# Designing a minibinder for a Brassica FBD domain-containing protein

A tryptophan in a loop, the only one in the binding site, sits beside two largely hydrophobic strands of the target, an FBD domain-containing protein from Brassica.

Target sequence: MFAVIFPLLLKLTLSLPDCEWDFDEYEIDTPFLEYLKLEDWNESHWLFKKNMPTLREAYVRVESYAFKSVVRSITSVKRLTICSEVEEDQDVYGFVFDQLEHLELCVCKDDSLNLLPQFLNDSPNLRVLDISIIIILI

Starting minibinder, 72 residues: MLAPTLRVAIEDGRVTRTLELSGFKITLEIREEDFERLAEDPELGTLEVDSSDEEKAERLQRAFRAFLRPAQ

Backbone model:
């Protein structure tokens, strides 16, 4: 288990290597955070202990296993980048991003844009949509 | 084994510190004024590790403790 308990923290970036730092659970308790970047290539559990009402920007790359738990904790952002593949049967309904103005979706693997209809429906103030195609050869 | 890489930047009244160790990378940013408060009260910011590999956990905890301390 790895935990960040940090009420003074304004920006957090976590980039986790594949398998070497194999923590099964990550706890985040950063109520005044303004920026979050998560890159996790492992099947980890993510627990956000408190709401982050000051969060304005997030970058999320997690496995589909963790996607719902992370996304529901970052609904206050104005700018969001998602580089995660989510299967069409994921239950992301009911998340409202009423502050979101800029969305970037990074599409990798044989990804479809499964997230796009949900975000368009749930983001009434969206002004910018960027779609980046990441081609992974071999 | 692997030597940690520490980077520090100060811009617009904020302190940014980056620790990189064996592909693990964490970047923290706090207000410059709060950085001194962190040294006085550990409850204002902690990074905690719990692992079945006690030697790895102890090494990481030591690195995180050093990472959170002011340079002074």
């Amino acid at each position: 288990m790895f935990a960040v308990i940090f009420p003074l923290l304004l920006k957090l970036t976590l980039s986790l290597p594949d398998c070497e730092w194999d923590f099964d659970e990550y706890e985040i308790d950063t109520p005044f955070l303004e920026y979050l970047k998560l890159e996790d290539w492992n099947e980890s559990h993510w627990l956000f202990k408190k709401n982050m009402p000051t969060l304005r920007e997030a970058y999320v790359r997690v496995e589909s296993y963790a996607f719902k738990s992370v996304v529901r904790s970052i609904t206050s952002v104005k700018r969001l980048t998602i580089c995660s593949e989510v299967e069409e049967d994921q239950d992301v309904y009911g998340f409202v991003f009423d502050q979101l103005e800029h969305l970037e979706l990074c599409v990798c693997k044989d990804d479809s844009l499964n997230l796009l209809p949900q975000f368009l429906n749930d983001s009434p103030n969206l002004r910018v949509l960027d779609i980046s195609i990441i081609i992974i050869l071999i | 084994m692997l030597a940690p890489t520490l980077r520090v930047a100060i811009e617009d009244g904020r302190v940014t510190r980056t620790l990189e160790l064996s592909g693990f990378k964490i970047t923290l940013e706090i207000r410059e004024e709060d950085f001194e408060r962190l040294a006085e009260d550990p409850e204002l910011g902690t990074l905690e590790v719990d692992s079945s590999d006690e030697e790895k956990a102890e090494r990481l905890q030591r690195a995180f403790r050093a990472f959170l301390r002011p340079a002074q």

That tryptophan is target Trp21. In the starting complex, binder strand 3 pairs with target Leu10 to Ser15, and binder strand 4 with target Met1 to Ile5. Structures and outcomes here are computed rather than measured, with each effect taken from a comparison of predicted interfaces. All mutations are in the binder, and each mutant is built from and compared with the template, the best design so far.

## 1. L2Y and L38V

Q: What follows from L2Y, near the N-terminus, with L38V in helix 1?

A: Predicted affinity is about the same, so the starting design remains the template. Neither leucine nor tyrosine at position 2 makes steady contact with the target. Val38 rests against target Phe6 as Leu38 does, suggesting that a shorter hydrophobic side chain can serve here.

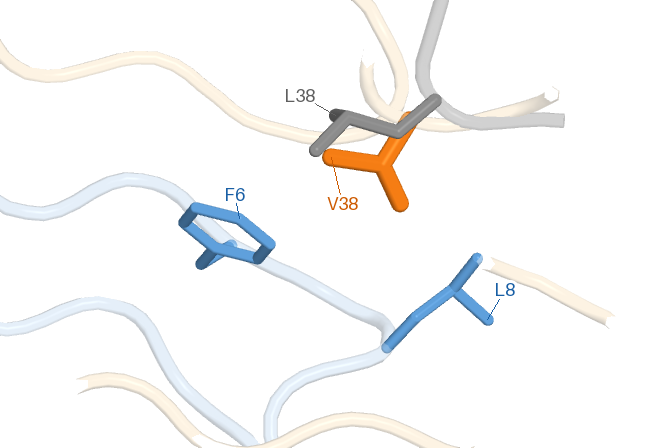
L38V is shown with the old side chain gray, the new one orange, and target Phe6 and Leu8 blue. Only one of the repeated predictions is pictured each time, with dashes for its possible hydrogen bonds; the text goes by what most predictions agree on, which may be fewer bonds.

## 2. S22D and L44F

Q: How do the loop mutations S22D and L44F affect the design?

A: Computed binding holds level, and the template stays. Asp22 lies against target Trp21, which serine only grazes, while Phe44 loosens leucine's contact with target Leu8. Elsewhere, binder Ile30 shifts from target Phe6 and Leu9 to Leu8, and binder Lys56 gains a salt bridge to target Glu20. Gains and losses may cancel.

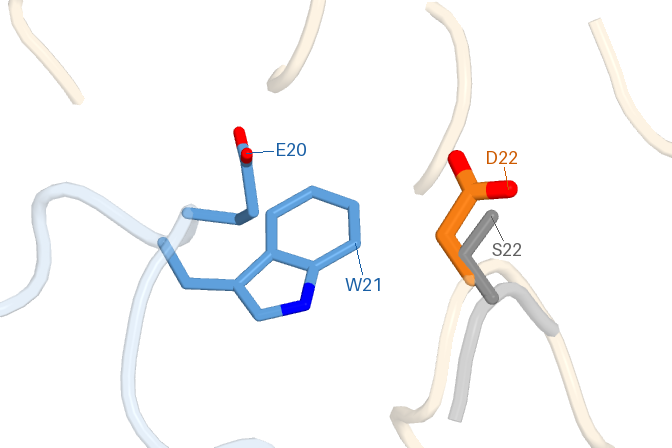
S22D is shown with target Glu20 and Trp21.

## 3. T27I and D50N

Q: What happens with T27I in strand 3 and D50N in strand 4?

A: The mutant is about as likely to bind, by the model, and is not kept. Ile27 and Asn50 retain the backbone hydrogen bonds to target Thr13 and Met1, respectively, and Ile27 adds packing against Thr13. Backbone pairing needs no particular side chain, which may explain the tolerance.

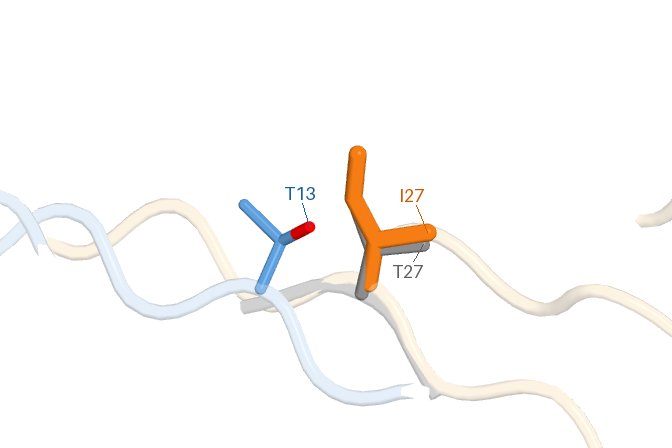
T27I appears beside target Thr13.

## 4. I30L and T46I

Q: What is the effect of I30L in strand 3 with T46I in strand 4?

A: Predicted affinity increases, and this mutant becomes the template. Leu30 keeps contact with target Phe6 but exchanges Leu9 for Leu8. Ile46 preserves threonine's backbone hydrogen bond to target Ile5. Leucine's different branching may suit this hydrophobic patch, although neither mutation can be credited alone.

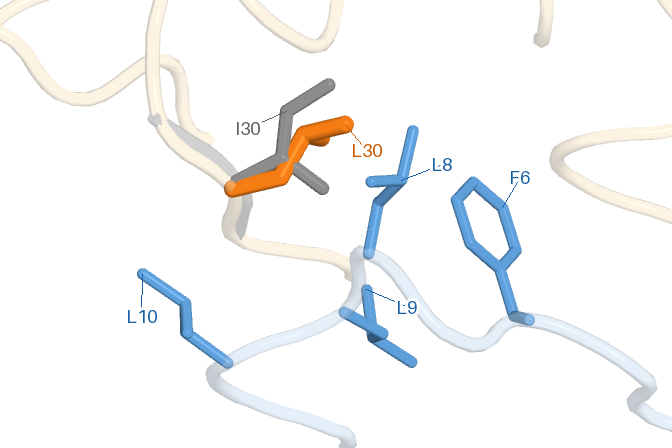
I30L is shown among target Phe6, Leu8, Leu9 and Leu10.

## 5. E29Y and L47W

Q: How does the template respond to E29Y in strand 3 and L47W in strand 4?

A: Computed binding goes down sharply, and both mutations are dropped. In the template, Glu29 pairs with the backbone of target Leu10 and Lys11 and lies along that lysine, while Leu47 contacts target Val4. The mutant cannot be placed reliably, so its contacts are unknown. Crowding by tryptophan or the loss of negative charge near Lys11 could contribute.

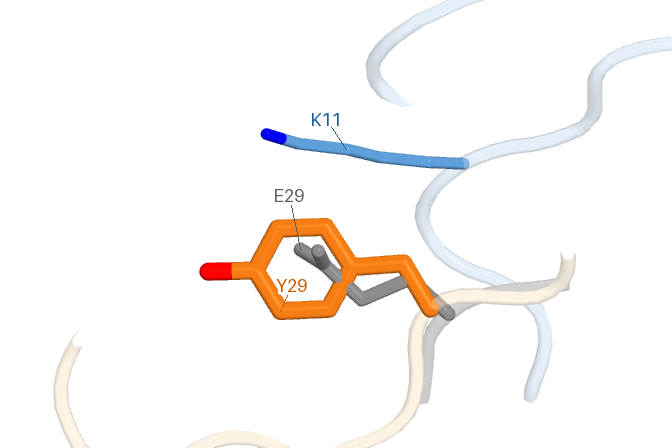
E29Y is drawn with target Lys11.

## 6. G45F and L60I

Q: What comes of G45F, in the loop before strand 4, with L60I in helix 2?

A: Predicted affinity is much lower, so the template stands. Gly45 only brushes target Ile5 and Phe6, whereas Phe45 presses against Val4 and Phe6. Ile60 keeps target Trp21 and Phe23 and adds Phe2. However, binder Leu21 and Ser22 lose their backbone hydrogen bonds to Trp21. Replacing a flexible glycine may strain the fit despite the added contacts.

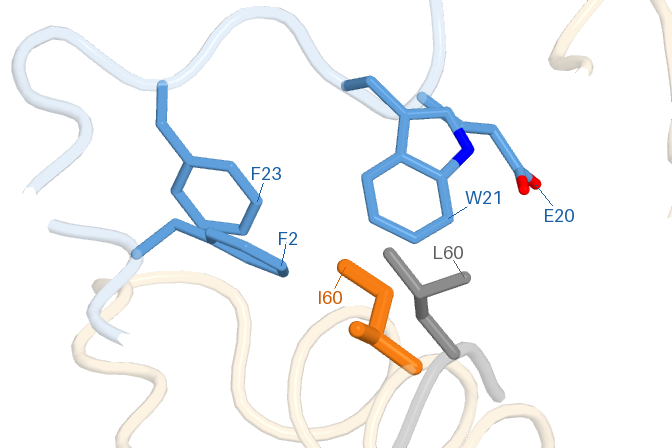
L60I is shown with target Phe2, Glu20, Trp21 and Phe23.

## 7. L21D and I46M

Q: How does a mutant with L21D in strand 2 and I46M in strand 4 fare?

A: It is less likely to bind, by the model, and is set aside. Binder Leu21 meets target Trp21 through packing and a backbone hydrogen bond, but Asp21 makes no lasting contact. Met46 keeps its backbone bond to target Ile5 and adds packing there, while binder Leu30 loses target Leu8. A short, charged side chain probably replaces leucine poorly against an aromatic ring.

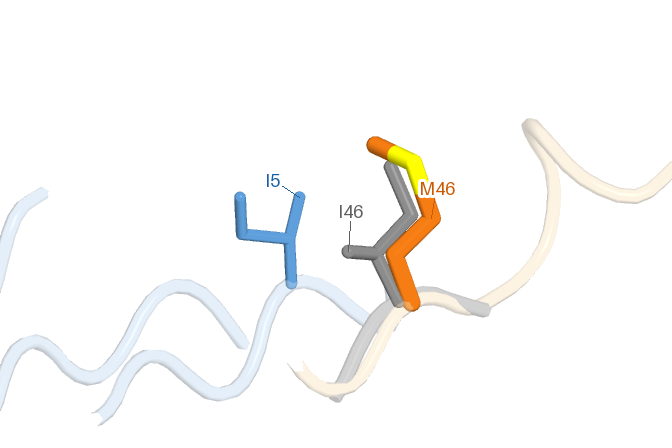
I46M appears beside target Ile5.

## 8. E29W and I46Y

Q: What do E29W and I46Y, in strands 3 and 4, do together?

A: Predicted affinity decreases greatly, leaving the template in place. Trp29 still engages target Lys11 but loses the backbone bond to Leu10. Tyr46 remains paired with target Ile5 and also leans on it. Binder Arg14 and Leu21 release target Leu10 and Trp21, respectively. The bulky rings may disturb how the strands meet, and tryptophan offers the lysine no opposite charge.

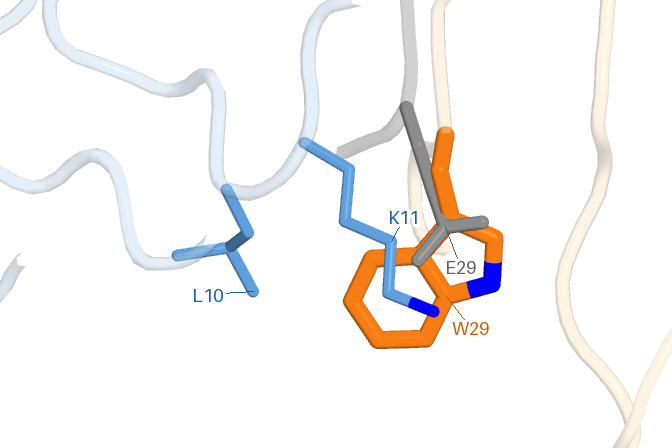
E29W is shown with target Leu10 and Lys11.

## 9. S22K and L47F

Q: What results from the loop mutation S22K with L47F in strand 4?

A: Computed binding goes down, and neither mutation is kept. Ser22 touches target Trp21 and bonds to it through the backbone, whereas Lys22 merely skims that loop. Phe47 reaches target Phe2 and Phe6 as well as leucine's partner, Val4. The weaker loop contact may outweigh this packing, or the ring may fit awkwardly.

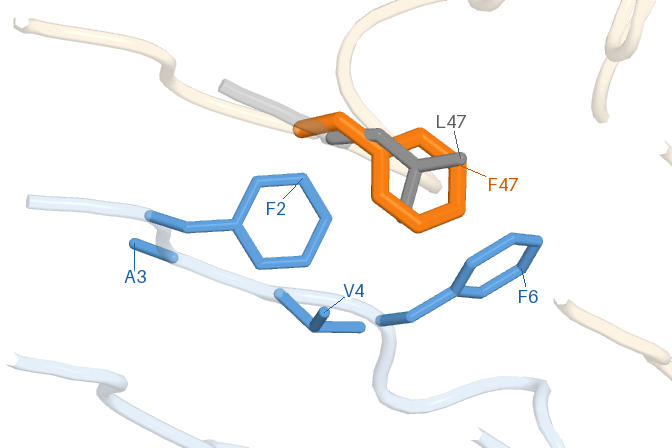
L47F is drawn with target Phe2, Ala3, Val4 and Phe6.

## 10. E29Y and V49L

Q: What happens when E29Y is combined with V49L in strand 4?

A: By the model, the mutant is far less likely to bind, so it is discarded. The template's Val49 sits against target Phe2 and Phe23, and its Glu29 against target Lys11. No dependable arrangement emerges for the mutant. Every aromatic tried at position 29 accompanies a large predicted loss, though leucine might also crowd the phenylalanines.

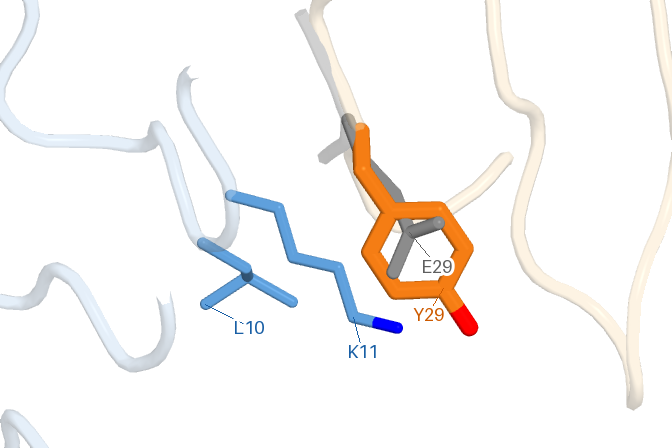
E29Y appears with target Leu10 and Lys11.

## 11. I26N and F64M

Q: How do I26N in strand 3 and F64M in helix 2 compare with the template?

A: Predicted affinity is far lower, and the template is retained. Ile26 spans target Leu12 and Leu14, while Asn26 reaches only Leu14. Met64 preserves the contact with target Phe2, but binder Leu21 and Ser22 lose their bonds to target Trp21. Burying a polar amide among leucines is plausibly costly, as is removing an aromatic neighbour of Phe2.

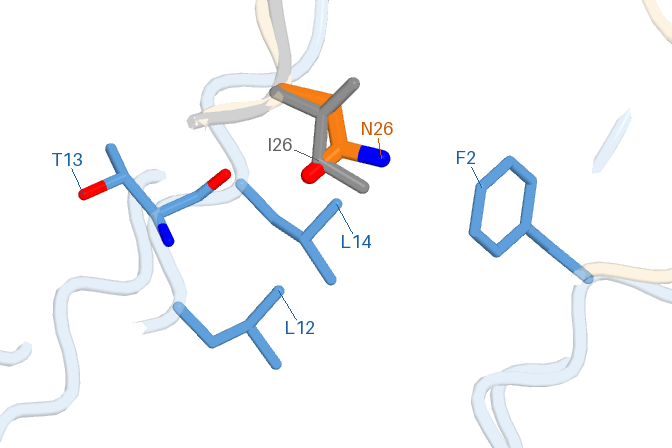
I26N is shown with target Phe2, Leu12, Thr13 and Leu14.

## 12. M1G and I46T

Q: What follows from M1G at the binder's N-terminus with I46T in strand 4?

A: Computed binding goes up, making this the new template. Binder position 1 has no steady target contact before or after, and the restored Thr46 keeps the backbone bond to target Ile5. Binder Leu30 gains target Leu9, and binder Leu47 gains target Phe2 and Phe6, while binder Leu21 and Ser22 lose their bonds to target Trp21. Closer packing along the strands may help, but contacts at the mutated positions do not explain the gain.

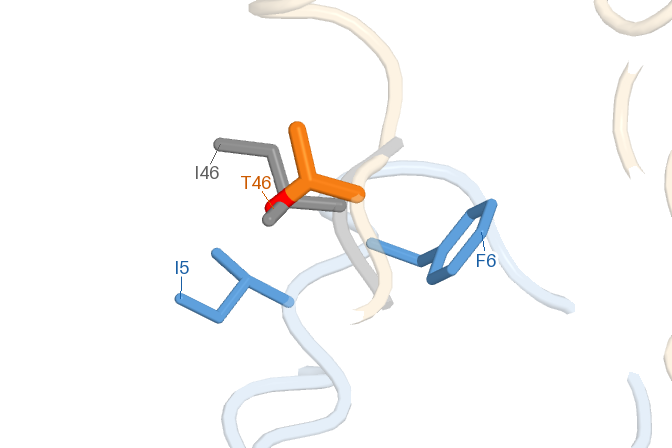
I46T is drawn with target Ile5 and Phe6.

## 13. E48K and V49A

Q: What is the effect of the neighbouring strand 4 mutations E48K and V49A?

A: Predicted affinity decreases steeply, and neither is carried forward. In the template, Glu48 pairs with the backbone of target Ala3 and touches Ile5, while Val49 meets target Phe2 and Phe23. The mutant's placement is too uncertain to assign contacts. Alanine may be too small to fill the space beside those rings.

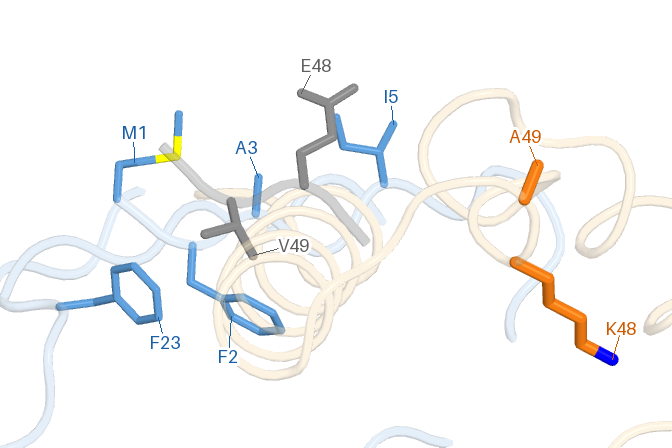
E48K and V49A are laid onto the template's pose, with target Met1, Phe2, Ala3, Ile5 and Phe23.

## 14. G45A and D50E

Q: How does the design respond to the loop mutation G45A with D50E in strand 4?

A: Predicted affinity is lower, so the template stays. Ala45 presses on target Phe6, which glycine only brushes. Glu50 keeps the backbone bond to target Met1 and adds packing there. Contacts with target Trp21 return, but binder Ile26, Leu30 and Leu47 lose target Leu12, Leu9 and Val4, respectively. Even a methyl group at position 45 may shift the strands.

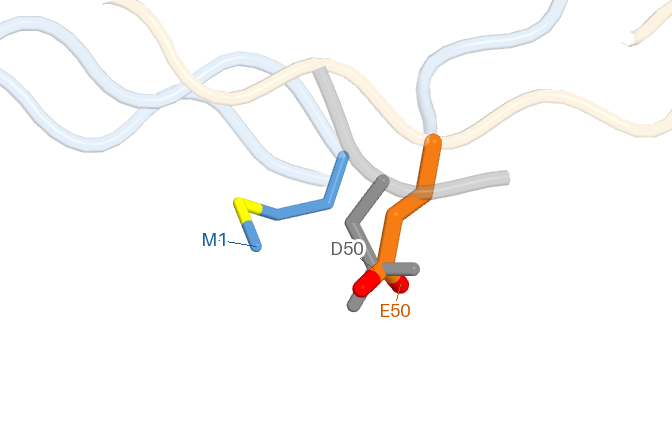
D50E appears beside target Met1.

## 15. E48K and D50E

Q: What happens when E48K and D50E share strand 4?

A: Computed binding is essentially unchanged, and so the template remains. Backbone bonds to target Ala3 and Met1 persist, with Lys48 giving up packing on target Ile5 and Glu50 gaining it on Met1. Binder Lys56 trades its salt bridge with target Asp22 for a hydrogen bond to the backbone of target Glu20. This tolerance points to V49A and G45A as the likelier problems in mutants 13 and 14.

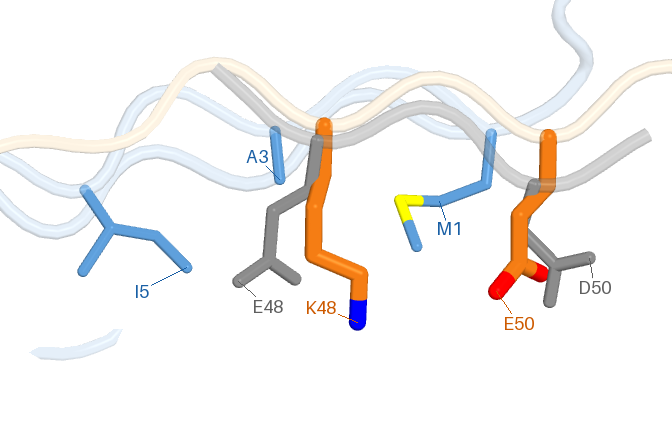
E48K and D50E are shown with target Met1, Ala3 and Ile5.

## 16. G45A and E48K

Q: What comes of pairing G45A with E48K?

A: Computed binding goes down a long way, and the mutant is dropped. Ala45 again presses on target Phe6, and Lys48 keeps its backbone bond to target Ala3 but leaves Ile5. Binder Leu47 loses target Val4 and Phe6, while binder Leu30 moves from target Leu9 to Phe6. Every replacement of Gly45 accompanies a predicted loss, suggesting that this loop needs glycine's small size or flexibility.

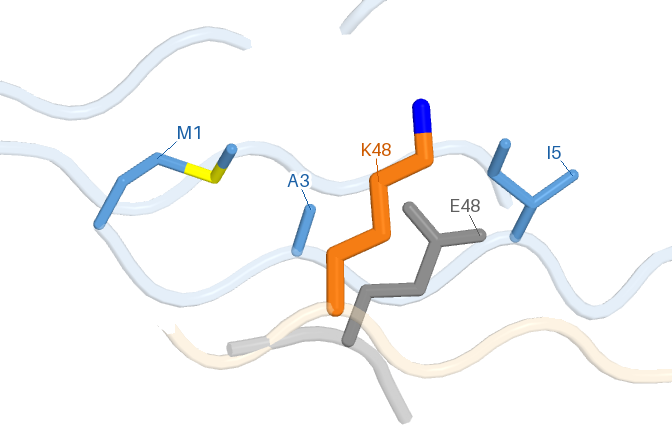
E48K is drawn with target Met1, Ala3 and Ile5.

## What this target wants from a binder

The best design overall is mutant 12, which differs from the start by M1G and I30L and has higher predicted affinity and a confidently modelled interface.

Final sequence: GLAPTLRVAIEDGRVTRTLELSGFKITLELREEDFERLAEDPELGTLEVDSSDEEKAERLQRAFRAFLRPAQ

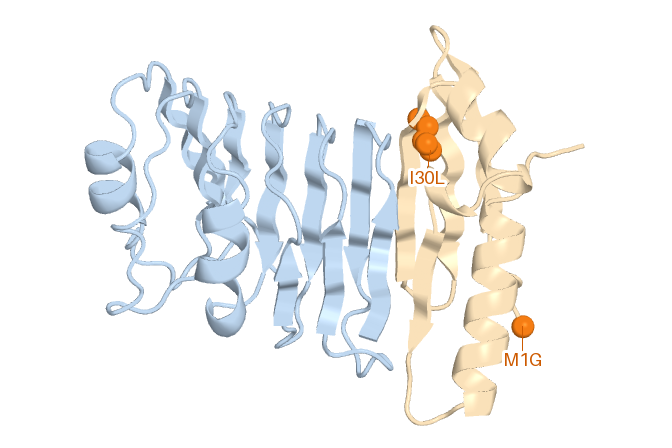
The final complex shows the target in pale blue, the binder in pale orange, and side chains that differ from the start as orange spheres.

The predictions favor a binder that pairs its backbone with both target strands, through positions 25, 27 and 29 and positions 46, 48 and 50, and covers the hydrophobic surface alongside. Binder Phe24, Leu47, Val49 and Phe64 surround target Phe2, with Phe24 also reaching target Trp21. Binder Leu28, Leu38, Leu47 and Leu68 meet target Phe6, and binder Leu30 meets target Leu9.

Because the mutations come in pairs, preferences at single positions are inferences. In the binder, the predictions favor glycine at 45, glutamate at 29, a hydrophobic side chain at 26, leucine at 21 and 47, and valine at 49. Positions 27, 38 and 50 appear more forgiving. The predictions argue against aromatics at 29 or 47, a polar residue at 26, an acid at 21, resizing 49 and adding a side chain at 45, even when such a mutation brings new contacts.